Nanobody substitutions against a DUF503 domain protein

The target is a DUF503 domain-containing protein from unclassified Candidatus Aminicenantes. The site is an exposed beta strand, mixing hydrophobic and acidic residues, together with the helix beside it.

Target sequence: MVIGLLLLDLHLPYARSLKDKRRELNRIRDRVRKKFNAAYAELDFQETWQRSRIGIVTLNNQRSMVEAQLQAVLRDVEQSFNGETVVADLLYY

Starting binder, a 113-residue nanobody: DVQLQASGGGSVQAGGSLRLSCVASQNLADFKGMGWYRQVPGSQRERVALIFDGSTIYAGSVEGRFTISRDNAKNSIYLQMNNLKPEDSAVYYCRASSGNFYWGQGTQVTVSS

A model of the two together, with the target as the first chain:
């Protein structure tokens, strides 16, 4: 059993409110839930409208499958998110 | 305080090679991850190559051409860039993370056709 954790810092330079940020984060959450076997949570900066830290976690019986899933999530976020995505951490257990 | 010193940028013709270096002021073992981002004017910074505790991830556009490595004895990471293309032209930023992000000054890479 392998558990993977991807931590992303998201910078939203065009957000003008927490409502703007929430809309963008909900889009990411909904895409992750729809397209991948992964869980999503906002982990920090909930009160900051131009920044968020999100966590994505998945599990499988082989490390290579966990790695592929998390890299696919990362690519999807990088391609769809209207802002900057910075990888804070990538961990396997 | 963490300081990162990046070097090795320059101008080359397409197909050429460059090696970027980034020297940290602290022991590399203090960081969770290190690597390189790049930025073209008018665009967001984009991930190039990162290393986290022995795992490496590359942007799809550079996989197979770029290699990230680390040398703990020299507190340095390197980006070997082979078969350079004009679309690789950008300012390259070294970064490290240990709870916070630390960014070096950019080094310009220019690839002419």
């Amino acid at each position: 059993m392998v558990i993977g954790l991807l931590l992303l810092d998201l910078h939203l330079p065009y957000a003008r409110s927490l409502k703007d940020k929430r809309r963008e984060l909900n889009r990411i959450r909904d895409r992750v839930r729809k397209k991948f076997n992964a869980a999503y949570a906002e982990l920090d900066f909930q009160e900051t409208w131009q920044r968020s830290r999100i966590g994505i976690v998945t599990l499988n019986n082989q490390r290579s499958m966990v790695e592929a899933q998390l890299q696919a999530v990362l690519r999807d976020v990088e391609q769809s998110f209207n802002g900057e995505t910075v990888v804070a951490d990538l961990l396997y257990y | 305080d963490v300081q990162l010193q990046a070097s090795g940028g320059g101008s080359v013709q397409a197909g050429g090679s460059l090696r970027l270096s980034c020297v940290a002021s602290q022991n590399l073992a203090d960081f969770k991850g290190m690597g390189w981002y790049r930025q073209v004017p008018g665009s967001q910074r984009e991930r190039v190559a990162l290393i986290f505790d022995g795992s490496t991830i590359y942007a799809g556009s550079v996989e197979g051409r770029f290699t990230i490595s680390r040398d703990n004895a020299k507190n340095s990471i390197y980006l070997q860039m082979n078969n350079l293309k004009p679309e690789d032209s950008a300012v390259y930023y070294c970064r490290a993370s240990s709870g916070n992000f630390y960014w070096g000054q950019g080094t310009q890479v220019t690839v002419s056709s």

Numbering is sequential along each chain, not an antibody scheme. All structures and binding effects here are computed, not measured.

At the start, binder Tyr37, Leu50, Phe52, Phe101 and Trp103 cover the target strand from Val86 to Leu90. Binder Lys32, Arg45 and Arg47 form salt bridges with target Asp89, Glu84 and Glu78, respectively. Each variant is compared with the parent sequence, meaning the best design so far, and its substitutions carry forward only if it does better.

The predicted effect of Phe52→Tyr, in CDR2, is much weaker binding. Phenylalanine lies along target Val87 through Leu90. Tyrosine keeps most of that and hydrogen bonds to the Val87 backbone, but loses Ala88. Burying a hydroxyl may cost more than the bond repays, though the contacts do not explain so large a drop.

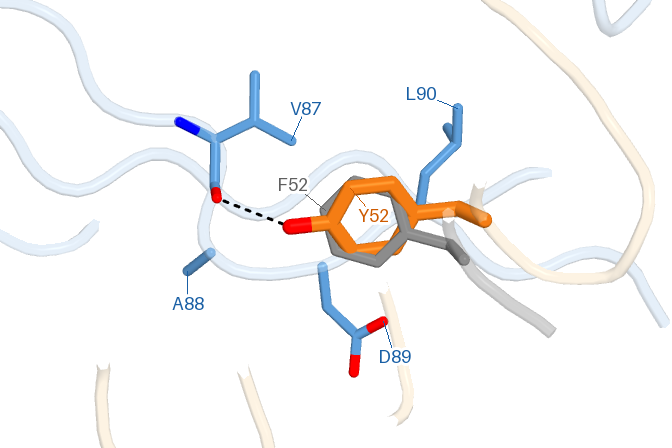
Phe52→Tyr beside target Val87 through Leu90, with the old side chain gray, the new one orange and target residues blue. Throughout, dashed lines are the polar contacts of just the one model drawn; only those that persist from model to model count as bonds in the text.

Phe101→Trp in the binder's CDR3 is expected to lower affinity. The larger ring keeps target Asp9 and Val86 and reaches Arg51, but gives up Val87 and Ala88. Binder Lys32 also loses its salt bridge to target Asp89, so part of the cost may arise away from the substitution.

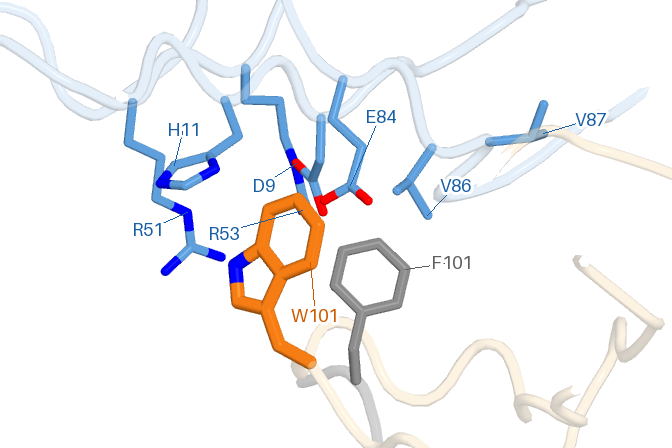
Phe101→Trp with target Asp9, Arg51, Val86 and Val87 among the surrounding residues.

Between the parent sequence and the Ser55→Met variant, neither is predicted to bind better. This CDR2 serine only grazes target Arg63 and Tyr92, whereas methionine rests against Glu67, Leu90 and Tyr92. The cost of ordering a flexible side chain may cancel the added contact.

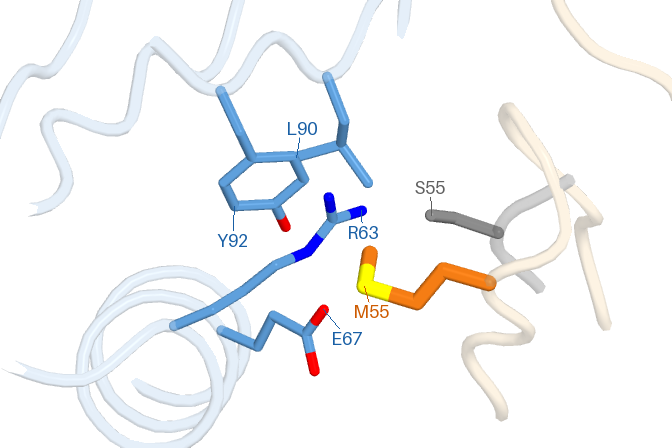
Ser55→Met near target Arg63, Glu67, Leu90 and Tyr92.

The expected effect of Ser55→Trp, Arg95→Lys and Phe101→Lys together is weaker binding. Tryptophan meets the same target residues as methionine did. In CDR3, Lys95 touches target Val86 but lacks arginine's hydrogen bond to the Val87 backbone, and Lys101 finds no lasting partner. The bridge from binder Lys32 to target Asp89 disappears again, and no single substitution can be blamed.

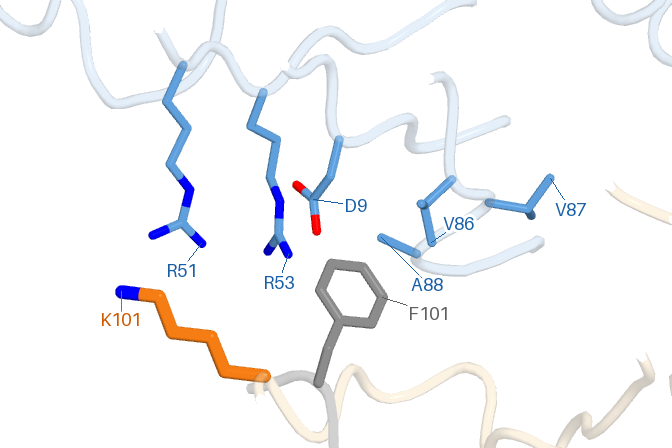
Phe101→Lys near target Asp9, Arg51, Arg53 and Val86 through Ala88.

Combining Lys32→Arg and Gly33→Val in CDR1 with Phe52→Leu is expected to raise affinity. Arginine, with its broad guanidinium group, keeps the salt bridge to target Asp89, leans on Leu91 and hydrogen bonds to the Leu90 backbone. Valine adds contact with Asp89, while the leucine touches only Leu90. The binder shifts, bringing its Gly99 and Phe101 to target Arg51. Credit belongs to the set, and all three substitutions enter the parent sequence.

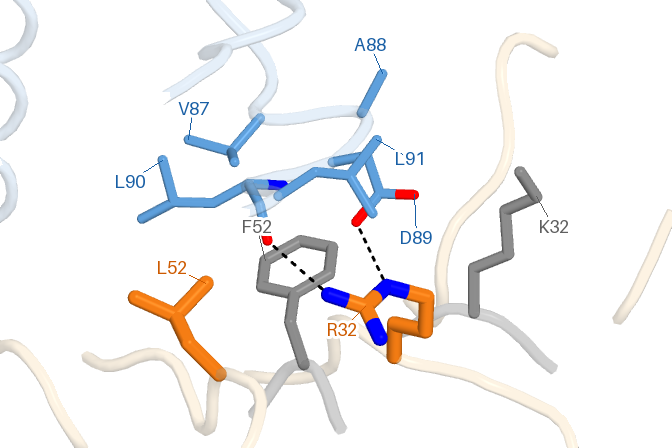
Phe52→Leu and Lys32→Arg along target Val87 through Leu91.

Of the new parent sequence and its Gly99→Arg variant, neither is modelled as the better binder. The CDR3 glycine's backbone hydrogen bond to target Arg51 goes, and arginine makes no stable contact. Binder Arg95 regains a bond to the target Val87 backbone, which may compensate.

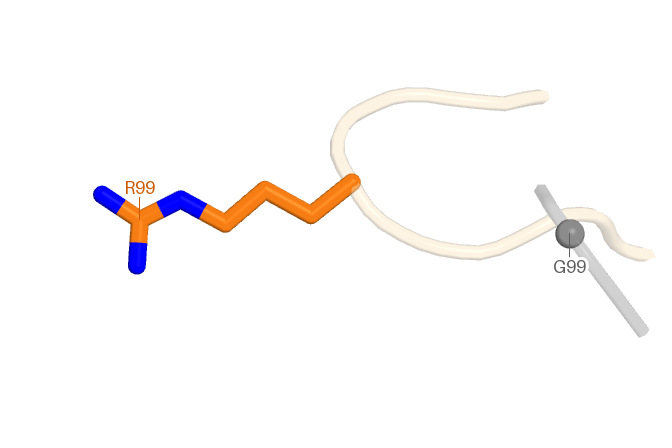
Gly99→Arg, with the old binder overlaid on the new pose and no target residue near enough to draw.

The computed effect of Arg32→Ala, Leu50→Pro and Asn100→Ser is much weaker binding. The variant cannot be placed reliably on the target, so its contacts are unknown. Alanine removes the charge that paired with target Asp89, and proline replaces a CDR2 leucine that sat on target Val87, possibly distorting the binder's backbone. Binder Asn100 has no lasting contact to lose.

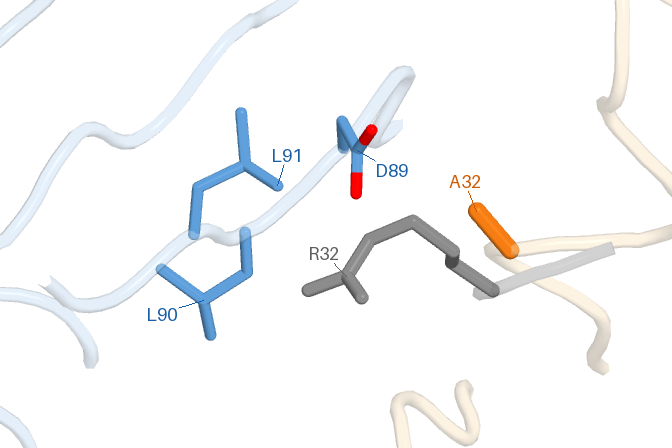
Arg32→Ala, overlaid on the earlier design's pose, beside target Asp89, Leu90 and Leu91.

Arg32→Tyr alone is expected to lower affinity sharply. Tyrosine merely brushes target Asp89, with no salt bridge, no bond to the Leu90 backbone and no contact with Leu91. CDR3 also lets go of target His11 and Arg51. A neutral ring appears to be a poor replacement for a long cation facing a carboxylate.

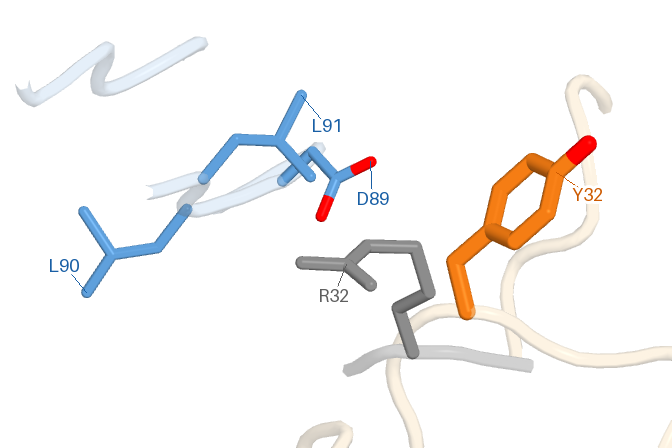
Arg32→Tyr opposite target Asp89, Leu90 and Leu91.

The parent sequence and the Asp53→Ser variant are predicted to bind about equally. This CDR2 position loses its backbone hydrogen bond to target Arg63, and serine adds nothing stable. Binder Arg32 also loses its contacts with target Leu90 and Leu91 while keeping Asp89, suggesting that the salt bridge is its more important interaction.

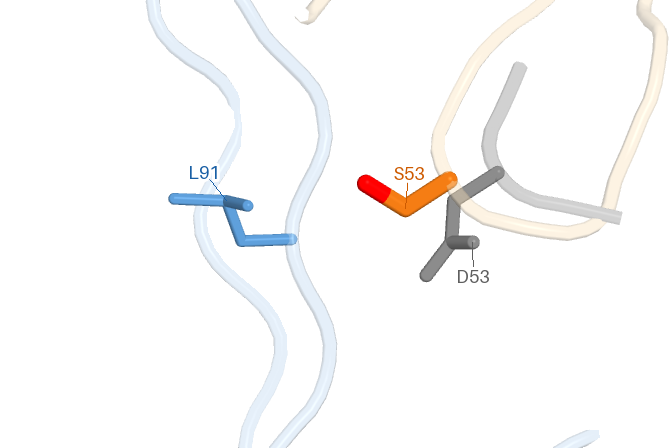
Asp53→Ser with target Leu91.

The predicted effect of Arg32→Leu, Ser98→Arg and Phe101→Asp is a large loss of binding. The pose shifts, leaving Leu32 scarcely in reach of target Asp89 and CDR3's Arg98 without a partner. Asp101 only skims target Val86, where the ring had covered Asp9, Leu10, His11 and Arg51. The missing salt bridge is a plausible contributor, though it is not isolated here.

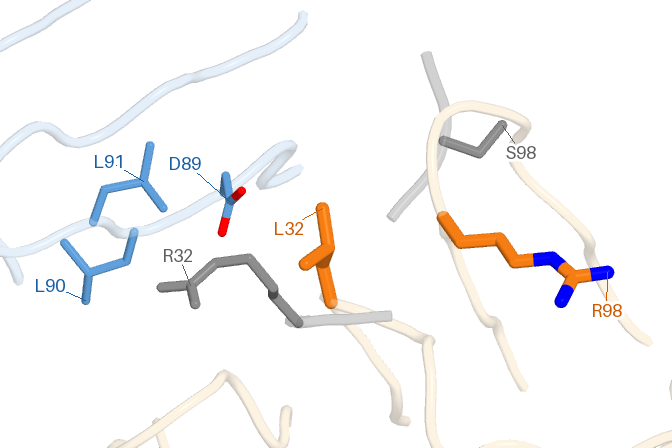
Arg32→Leu and Ser98→Arg with target Asp89, Leu90 and Leu91.

Arg32→Tyr, Gly99→Lys and Phe101→Asn together are expected to lower affinity greatly. Asparagine hydrogen bonds to target Asp9, but position 99 loses its bond to target Arg51. In the shifted pose, binder Val33 leaves target Asp89 and Tyr32 hardly reaches it. Tyrosine alone already gives a large predicted loss, so this says little about the other two substitutions.

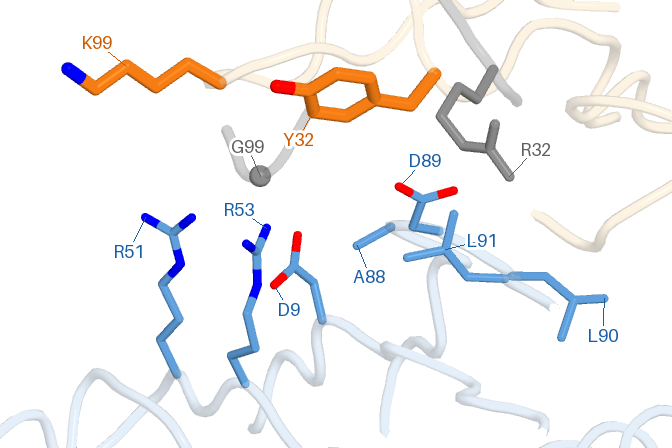
Arg32→Tyr and Gly99→Lys near target Asp9, Arg51, Arg53 and Ala88 through Leu91.

Between the parent sequence and the Leu52→Trp variant, the predictions favor neither. Tryptophan keeps target Leu90, adds Gln71 and Tyr92, and hydrogen bonds to the latter. Binder Arg32 and Gly99 each lose a hydrogen bond, perhaps offsetting the gain. Since a large ring fits in this parent, bulk alone is a doubtful explanation for the earlier Tyr52 result.

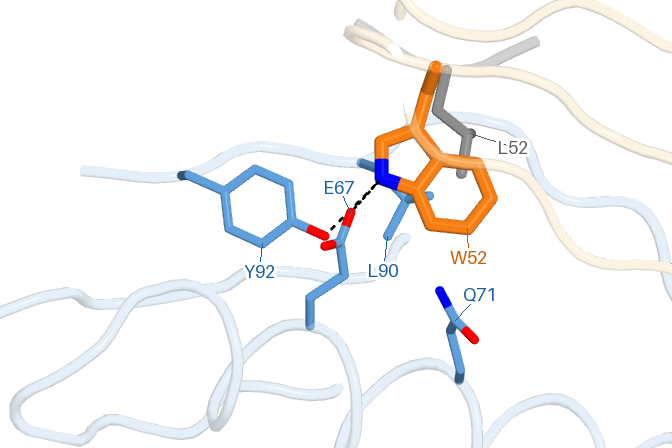
Leu52→Trp among target Glu67, Gln71, Leu90 and Tyr92.

The expected effect of Val33→Gly, Gly99→Ser and Phe101→Gly is that binding gets much weaker. Serine preserves the backbone bond to target Arg51. The new glycines, however, give up valine's contact with target Asp89 and the ring's contacts around target Asp9 and His11. Lost packing or looser loops could be responsible, but the effects cannot be separated.

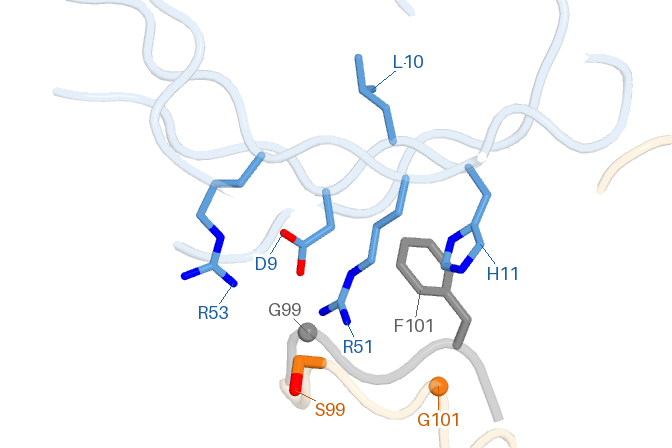
Gly99→Ser and Phe101→Gly near target Asp9, Leu10, His11, Arg51 and Arg53.

Arg32→Phe, Ile57→Leu and Asn100→Phe in the binder are expected to reduce affinity substantially. Phe32 lies against target Asp89 but cannot pair with its charge. In CDR2, Leu57 keeps target Gln71 and adds Leu90, while Phe100 stays unengaged. The pattern again points toward the loss of arginine, without clearing the other two substitutions.

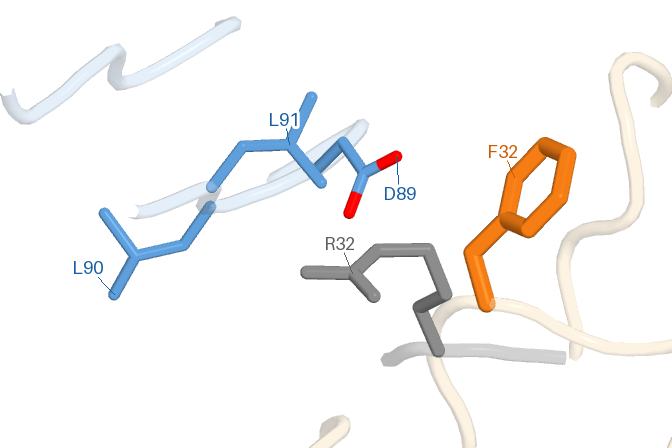
Arg32→Phe facing target Asp89, Leu90 and Leu91.

Of the parent sequence and the Arg32→Thr variant, the better predicted binder is the parent. Threonine hydrogen bonds to target Asp89 but lacks arginine's charge and reach, and CDR3 loses target His11 and Arg51. The drop is smaller than with tyrosine, suggesting that a polar bond recovers part of what the salt bridge supplies.

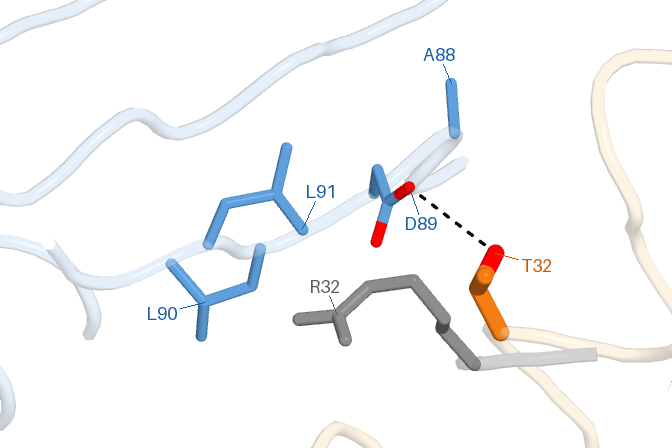
Arg32→Thr beside target Ala88 through Leu91.

The predicted effect of Asp53→Gly is stronger binding. Glycine itself only brushes target Arg63, where aspartate had a backbone hydrogen bond. Elsewhere, binder Ser55 gains a bond to target Glu67, and the binder's Gly99 backbone trades target Arg51 for Arg53 and the Ala88 backbone, although binder Arg32 sheds some contact. Serine also removed the charge, with no predicted benefit, so glycine's backbone freedom is the more plausible cause. Gly53 joins the parent sequence.

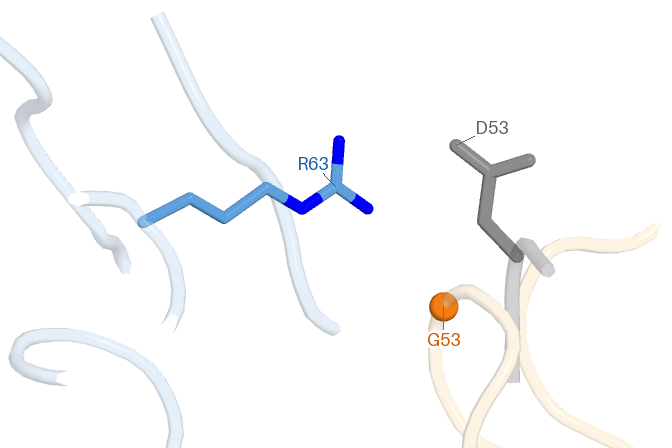
Asp53→Gly next to target Arg63.

Phe101→Gly on this parent is expected to raise affinity. By now the ring makes only glancing contact with target Asp9, His11 and Val86, and glycine makes no steady contact, so the contacts do not explain the gain. Removing an underused ring may let CDR3 settle. The same substitution appeared in a much poorer variant earlier, but with a different parent and alongside Val33→Gly and Gly99→Ser. Gly101 is carried forward.

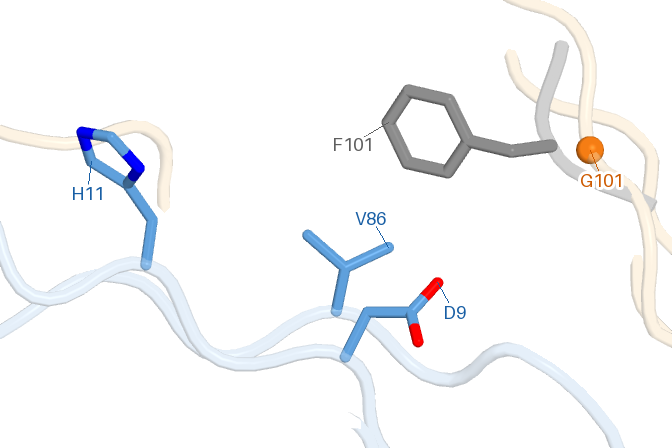
Phe101→Gly near target Asp9, His11 and Val86.

Between the parent sequence and the Arg95→Ile variant, neither is computed to bind better. Arginine rests on target Val86, while the shorter isoleucine just skims Val86 and Val87. The positive charge here seems to contribute little.

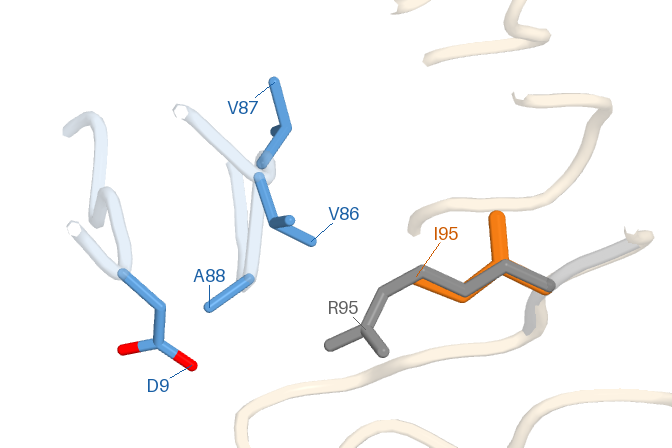
Arg95→Ile with target Asp9, Val86, Val87 and Ala88.

The expected effect of Arg95→Tyr is that binding gets neither stronger nor weaker. Tyrosine keeps target Val86, extends to Val87 and hydrogen bonds to its backbone. Why these additions bring no benefit is unclear from the contacts, and the parent keeps Arg95.

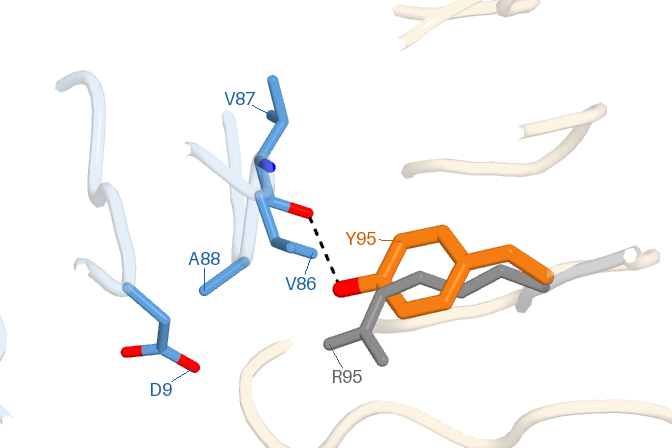
Arg95→Tyr with target Asp9, Val86, Val87 and Ala88.

The best design overall carries Lys32→Arg, Gly33→Val, Phe52→Leu, Asp53→Gly and Phe101→Gly. It is predicted to bind far better than the starting nanobody, with a confidently modelled interface.

Final sequence: DVQLQASGGGSVQAGGSLRLSCVASQNLADFRVMGWYRQVPGSQRERVALILGGSTIYAGSVEGRFTISRDNAKNSIYLQMNNLKPEDSAVYYCRASSGNGYWGQGTQVTVSS

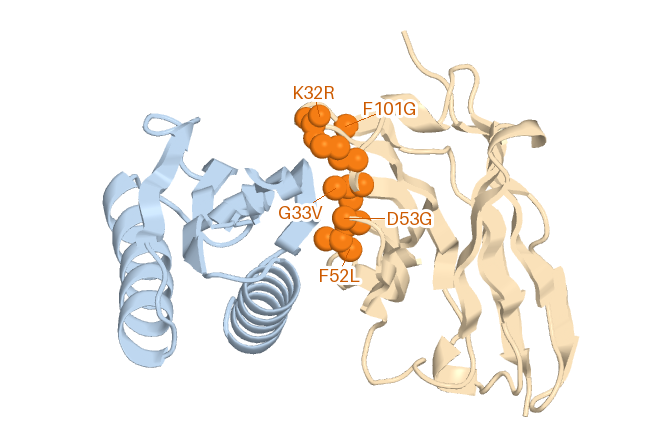
The final complex, with the target pale blue, the binder pale orange and side chains that differ from the start as orange spheres.

For this target, the predictions favor a long, positive side chain at binder position 32 to pair with target Asp89. Every variant that replaces Arg32 fares worse, including single substitutions to tyrosine and threonine. The predictions also favor a design that covers target Val86, Val87 and Leu90 with hydrophobic side chains, here binder Val33, Tyr37, Leu50, Leu52 and Trp103. Framework Arg45 and Arg47 supply salt bridges to target Glu84 and Glu78, although no variant tests those positions.

In the loops, the predictions favor glycine at binder position 53 and, with that in place, at 101. In that design, binder Ser55 hydrogen bonds to Glu67 and Gln71 on the target helix, while binder Ser97 and Gly99 bond to the target backbone at Ala88. Binder position 95 accepts arginine, isoleucine or tyrosine. The things to avoid are an uncharged residue at 32 and, at least in the starting nanobody, tyrosine at 52 or tryptophan at 101. Enlarging a side chain just to add contact, as with Met55 or Trp52, brings no predicted gain.